# Editing a nanobody against UPF0102 protein DRP58_08955

Our target was the UPF0102 protein DRP58_08955, from Spirochaetota.

Target sequence: MNNISSSRQKVELGEKGEKIAEEYLKDCGYQILKRNYMVGHSDIDILAKNNDFLVFIEVRTKSNSDRGMPEDTLTKKKLWRMKKTAELYITFNHYQGLARLDAVCIVLDNLDKVRHIEHYEGVG

Starting nanobody, numbered sequentially along the chain: QVQLVESGGGLVQAGGSLRLSCAASGYTSSIVATGWFRQAPGKEREGVAAMDSGDDATLYADSVKGRFTISRDKGKNTVYLQMDSLKPEDTATYYCAAVNRDLFASAFYQWGQGTQVTVSS

Predicted complex (target, then binder):
């Protein structure tokens, strides 16, 4: 049975993961443009530039070594939604350059330290 | 190719409403999104609203949220922009544009010729 503390912990985990992903991407030379940008009914977790690419990043975070990896939550339906969200943003901003969909997948331990972080370029 | 024709512009007093139409013809099945843009004299063209052709997800400029609504009629291959509570600052030439399927290569935009909207105080 879930309780209020468990639900709050899941929200806080996601927010922590997004901050970690942003710092990771900056360290890799990405220029962060936006975080948590609402597009229609969906968010872009992180929007960034890297070299000639406009990069739409989905952040997936899990706590501890629970069953499965954060990558397992990147379903075909989620990837399709990410692509549609990116296309809408690109249209709105009249962007004519290259674009890419990425995922940053993070596992945190019970002290909120990074156990694993994996960056998947070109997931779409 | 896709051809786009805008209509519905005109002169309206502040607080008034207009509905713009963007009729598409040609190879419309290749369109992944349609957008409305505007350009006032001396300013760069800016995005106003966009709509995904698949799931009808929308995006609006902050300056028009709550006042403008993008919609479509799938049977007529037409996208609309309902503009309510118009302000003099909305005065511009309004353009529609369609984007073809090419996210991972350069996007290919096809533009209409524009329709003038003038909002008087």
């Amino acid at each position: 049975m879930n309780n209020i503390s468990s639900s709050r912990q899941k929200v806080e985990l996601g927010e922590k993961g997004e901050k970690i992903a942003e710092e990771y991407l900056k360290d890799c030379g990405y220029q962060i443009l936006k975080r948590n940008y609402m597009v229609g009914h969906s968010d872009i977790d992180i929007l960034a530039k890297n070299n000639d690419f406009l990069v739409f990043i989905e952040v997936r975070t899990k706590s501890n070594s629970d069953r499965g990896m954060p990558e397992d939550t990147l379903t075909k339906k989620k990837l399709w939604r990410m692509k549609k969200t990116a296309e809408l943003y690109i249209t709105f901003n009249h962007y004519q350059g290259l674009a890419r969909l990425d995922a940053v997948c993070i596992v945190l331990d019970n002290l909120d330290k990074v156990r694993h972080i994996e960056h998947y370029e070109g997931v779409g | 190719q896709v051809q786009l024709v805008e209509s519905g512009g005109g002169l309206v007093q502040a607080g008034g409403s207009l509905r713009l139409s963007c009729a598409a013809s040609g190879y419309t099945s290749s369109i992944v999104a349609t957008g409305w843009f505007r350009q006032a004299p001396g300013k760069e063209r800016e995005g106003v609203a966009a709509m995904d052709s698949g799931d009808d997800a929308t995006l609006y400029a902050d300056s028009v949220k709550g006042r403008f609504t993008i919609s479509r009629d799938k049977g007529k291959n037409t996208v609309y922009l309902q503009m309510d509570s118009l302000k003099p600052e909305d005065t511009a030439t309004y353009y529609c544009a369609a984007v073809n399927r090419d996210l991972f290569a350069s996007a290919f935009y096809q533009w209409g010729q524009g329709t003038q909207v003038t909002v008087s105080s």

The structures here were computed, so take every effect on binding as a prediction, with nothing measured.

## CDR2 and CDR3 at the target helix

We began with D52N, in the binder's CDR2. The starting design had no reliable pose, so we could assign D52 no contacts. What this variant did to predicted binding was improve it greatly, and it became the parent sequence. N52 hydrogen-bonded to the backbone of target K84 and rested against L88. An amide can donate hydrogen bonds where a carboxylate cannot, and shedding a negative charge near target E87 may also have helped.

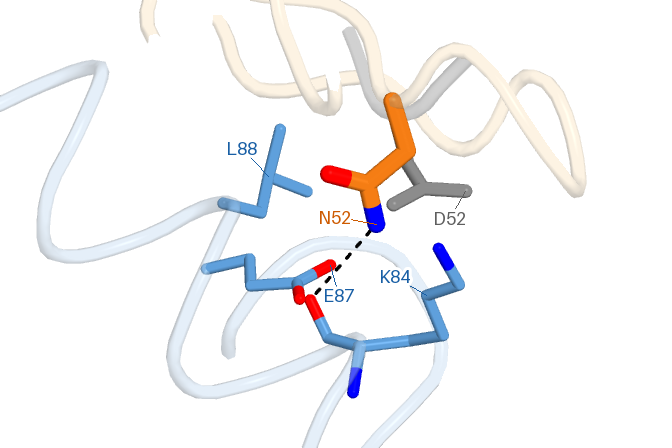
D52N beside target K84, E87 and L88, with the old side chain gray, the new one orange and target residues blue. Throughout, dashed lines are the polar contacts of just the one model drawn; the text goes by what most predictions agree on, which may be fewer bonds.

Next came A57G+L103I. In CDR2, A57 had grazed target L88, while in CDR3, L103 had lain against target K83, A86 and L101. The modeled complex was likely tighter than with the parent sequence, and both edits were carried forward. G57 still grazed L88, I103 met target E87 and I90, and binder N52 gained a hydrogen bond to E87. The branched isoleucine may have seated the loop better on the helix, but neither edit was tried alone.

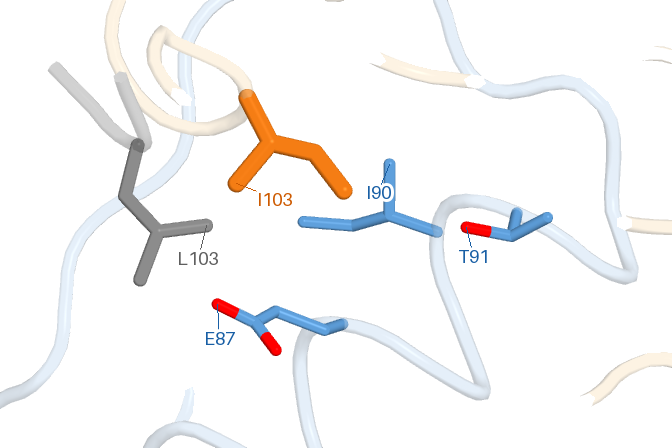
L103I with target E87, I90 and T91, the old binder laid onto the new pose.

## CDR3 along the target loop

S106P replaced a CDR3 serine that had hydrogen-bonded to the backbone of target Q96. The predicted consequence was preserved binding, and the parent sequence stayed. Proline gave up that bond and leaned on target L98, so nonpolar contact perhaps made up for it.

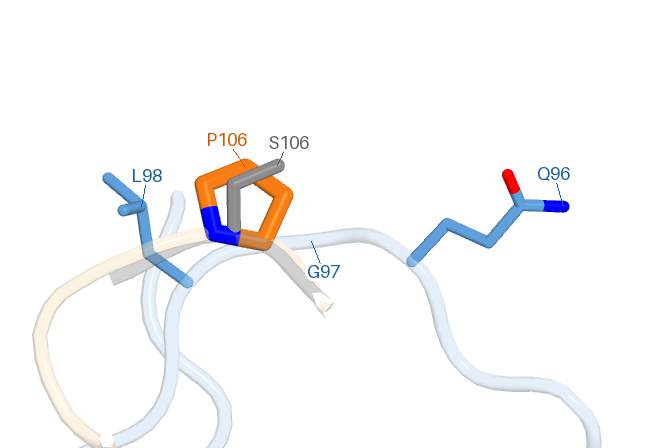
S106P with target Q96, G97 and L98.

Next door, A105G removed a methyl group from a residue that only brushed target G97 and L98. Relative to the parent sequence, this variant reduced predicted binding, and it was dropped. Glycine brushed the same residues, while binder S106 lost its bond to Q96. Since the proline variant had done without that bond, the contacts left the decline unexplained.

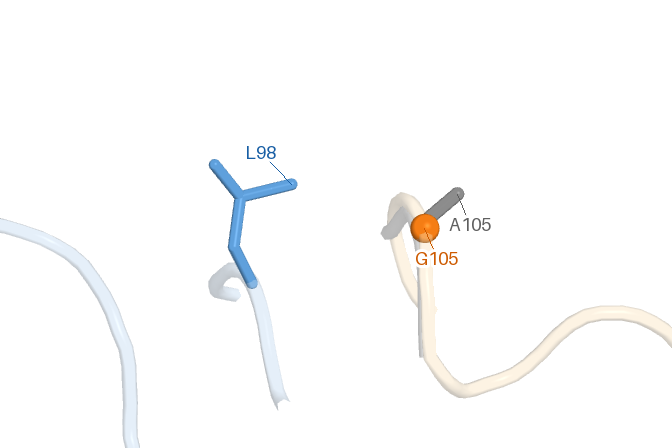
A105G beside target L98.

## The flanks of the interface

Back in CDR2, L59Y changed a leucine that sat against target V39, L88 and F92. The modeled complex was likely no different in strength, so leucine remained. Tyrosine kept those contacts and added a hydrogen bond to target Y37. Covering the hydrophobic patch apparently mattered more than the extra bond.

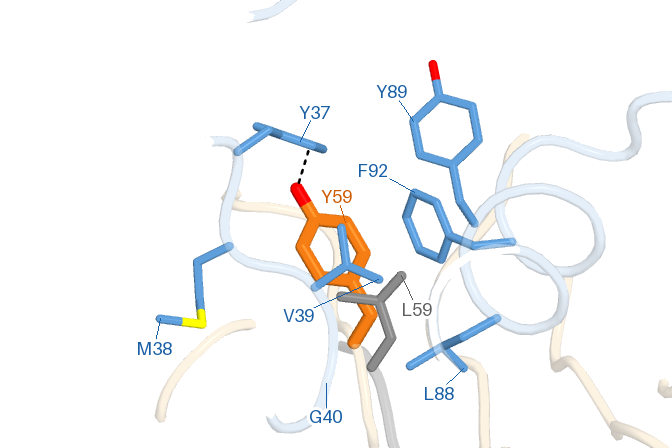
L59Y among target Y37, V39, L88 and F92.

Then we had V32N+A107S. V32, in CDR1, had rested on target E87, and A107, in CDR3, had skimmed target I90, Y95, Q96 and G97. The computed consequence was weakened binding, and neither edit was kept. N32 scarcely reached E87, and S107 skimmed all its former neighbors but G97. Binder N52 lost its bond to E87, and binder F104 left target K83 and A86. New contacts from binder T58, R101 and I103 apparently did not compensate, though we could not assign the loss to either edit.

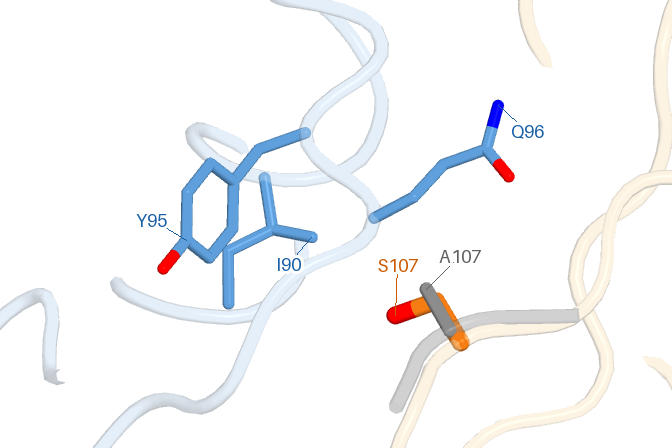
A107S with target I90, Y95 and Q96.

A105M put a long side chain where alanine had brushed target G97 and L98. What it did to predicted binding was essentially nothing, and alanine stayed. Methionine made the same faint contacts, suggesting there was no pocket to fill. Binder N52 lost its bond to E87 at no evident cost.

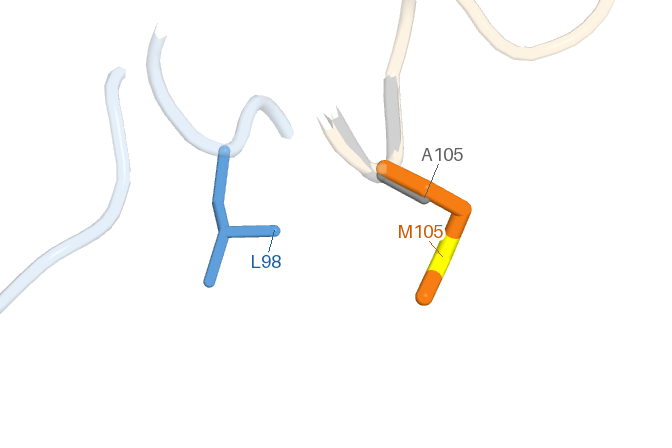
A105M beside target L98.

## Around CDR2 and the far end of CDR3

D55I replaced a CDR2 aspartate lying against target W80 and K84. The computed complex was likely about as tight as before, and the parent sequence stood. Isoleucine touched the same residues, and the bond from binder N52 to E87 again disappeared. A greasier side chain seemed to offer no net advantage here.

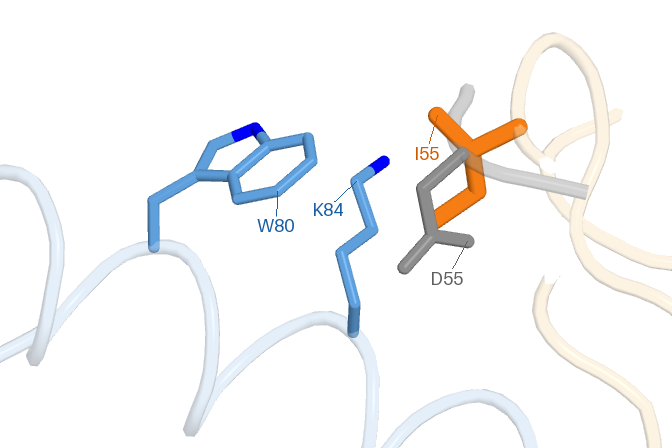
D55I with target W80 and K84.

T58S trimmed a CDR2 threonine that had only glancing contact with target G40 and L88. The expected consequence was preserved binding, and the edit was not adopted. Serine made the same light contacts, so the missing methyl had probably contributed little.

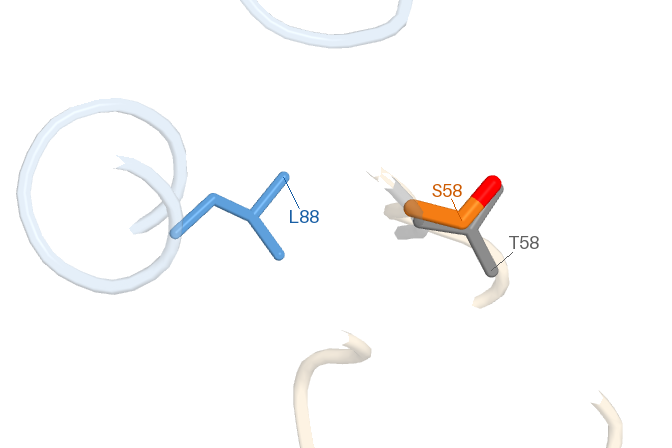
T58S near target L88.

A50G+Y109H altered both loops. A50, in CDR2, had pressed against target F92. Y109, in CDR3, had hydrogen-bonded to the backbone of target I90 and Y95 and nestled against T91, H94, Y95 and Q96. This variant lowered predicted binding and was discarded. G50 merely grazed L88 and F92, H109 kept only H94, and binder S106 lost its bond to Q96. Binder D55 and G57 gained backbone hydrogen bonds to target H41. Thinner packing at either edited site could have explained the decline.

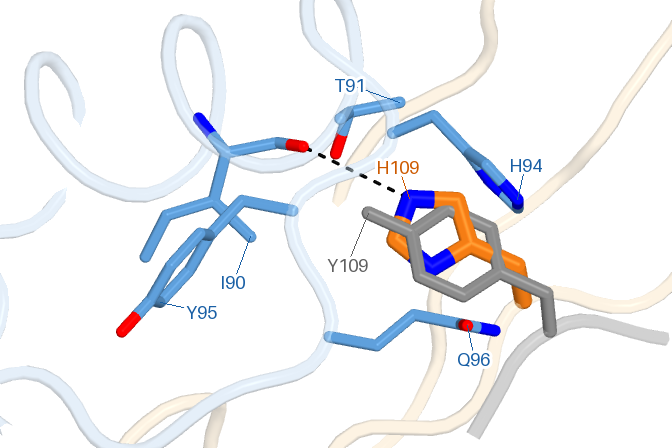
Y109H with target I90, T91, H94, Y95 and Q96.

D55K reversed the charge of the aspartate resting on target W80 and K84. The modeled complex was likely neither tighter nor looser, so aspartate remained. Lysine found no lasting contact, but binder D56 moved against K84, perhaps offsetting the loss.

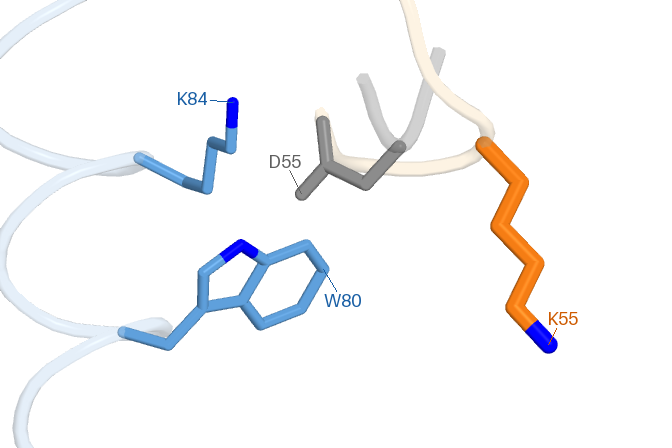
D55K near target W80 and K84.

Y109T, on its own, replaced the tyrosine that had bonded to the backbone of target I90 and Y95 and lain against T91, H94, Y95 and Q96. The predicted consequence was weakened binding, and we kept the parent sequence. Threonine reached only H94, and binder S106 again lost its bond to Q96. The short side chain presumably could not span the site.

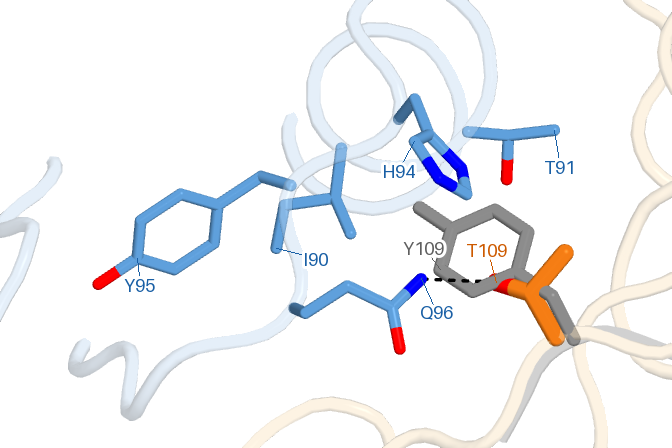
Y109T with target I90, T91, H94, Y95 and Q96.

D55N turned the carboxylate beside target W80 and K84 into an amide. What this did to predicted binding was improve it, giving us a new parent sequence. N55 touched the same residues, so the contacts did not explain the gain. Nor did removing the negative charge suffice, as isoleucine and lysine had shown. A compact, neutral, polar group may simply have suited this spot.

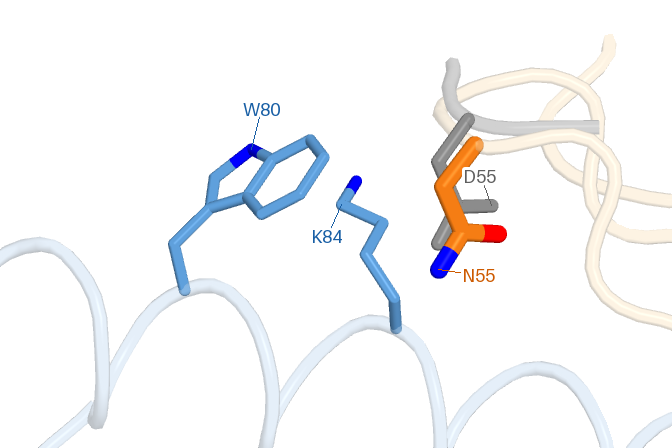
D55N with target W80 and K84.

## The aromatic residues of CDR3

Y109F removed the hydroxyl from a tyrosine that, in this parent sequence, bonded to the backbone of target I90 and Y95 and lay against T91, H94 and Q96. The modeled complex was likely just as tight, and tyrosine stayed. Phenylalanine lost the hydrogen bonds but kept the packing. Set beside threonine and histidine, this suggested that the six-membered ring did most of the work.

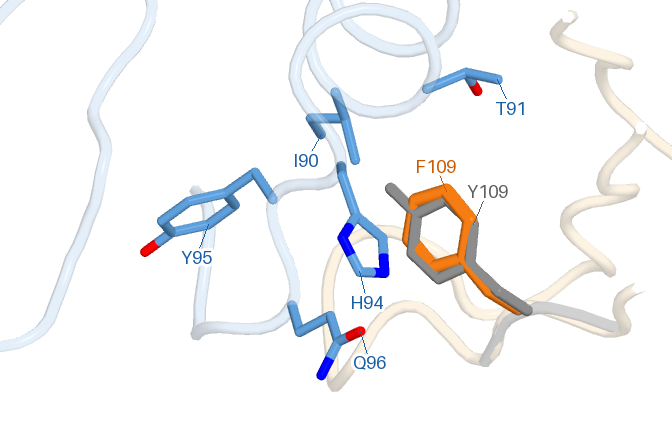
Y109F with target I90, T91, H94, Y95 and Q96.

A105G+Y109F combined that edit with shortening the alanine that brushed target G97 and L98. The computed consequence was preserved binding, and the pair was not carried forward. F109 kept its contacts with target T91, H94 and Q96, G105 brushed only L98, and binder F104 slipped off target E87. The earlier cost of glycine did not reappear, so it may have depended on the surrounding sequence.

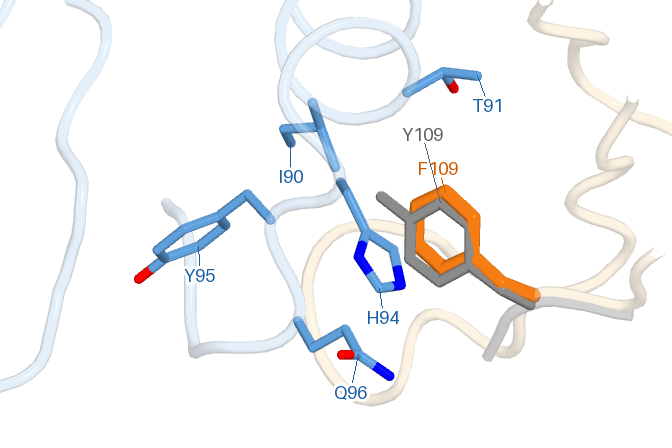
Y109F, in the A105G+Y109F variant, with target I90, T91, H94, Y95 and Q96.

F104G removed a ring set among target K83, A86, E87, I90, A99 and L101, from a residue whose backbone hydrogen-bonded to that of A99. This variant reduced predicted binding and was rejected. Glycine retained only the backbone bond, and binder I103 lost contact with I90. The ring had probably both filled the hollow between helix and strand and steadied its neighbor.

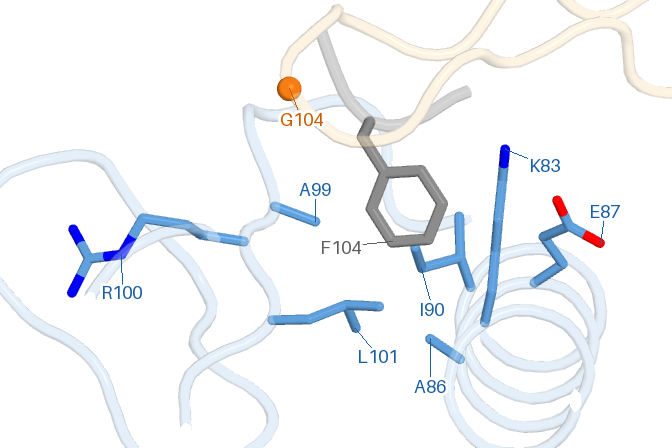
F104G with target K83, A86, E87, I90, A99 and L101.

## What the target wanted

The best design carried D52N+D55N+A57G+L103I. It had a confidently modeled interface and was predicted to bind far better than the start.

Final sequence: QVQLVESGGGLVQAGGSLRLSCAASGYTSSIVATGWFRQAPGKEREGVAAMNSGNDGTLYADSVKGRFTISRDKGKNTVYLQMDSLKPEDTATYYCAAVNRDIFASAFYQWGQGTQVTVSS

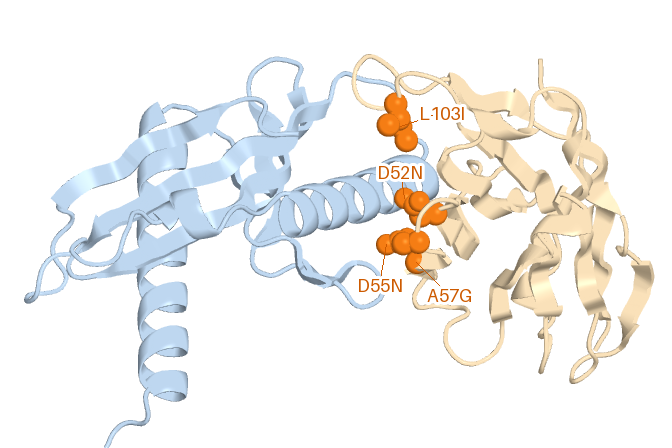
The whole final complex, with the target pale blue, the binder pale orange and side chains that differ from the start as orange spheres.

The predictions favored large aromatic side chains at binder positions 104 and 109, the first between the target's helix and strand, the second against target T91, H94 and Q96 with its hydroxyl optional. They favored asparagine at binder 52 and 55, facing the helix around target W80, K84 and E87, and isoleucine at 103 with glycine at 57 as a pair.

Leucine or tyrosine at binder 59 covered target V39, L88 and F92. Binder framework residues F37, A61 and W111 added contacts around target F92 and H94, though they were never varied.

The predictions argued against aspartate at binder 52, small side chains at 104 or 109, the pairs V32N+A107S and A50G+Y109H, and, in one background, glycine at 105. Individual hydrogen bonds often came and went with little predicted effect, so the models favored keeping the aromatic packing over collecting more of them.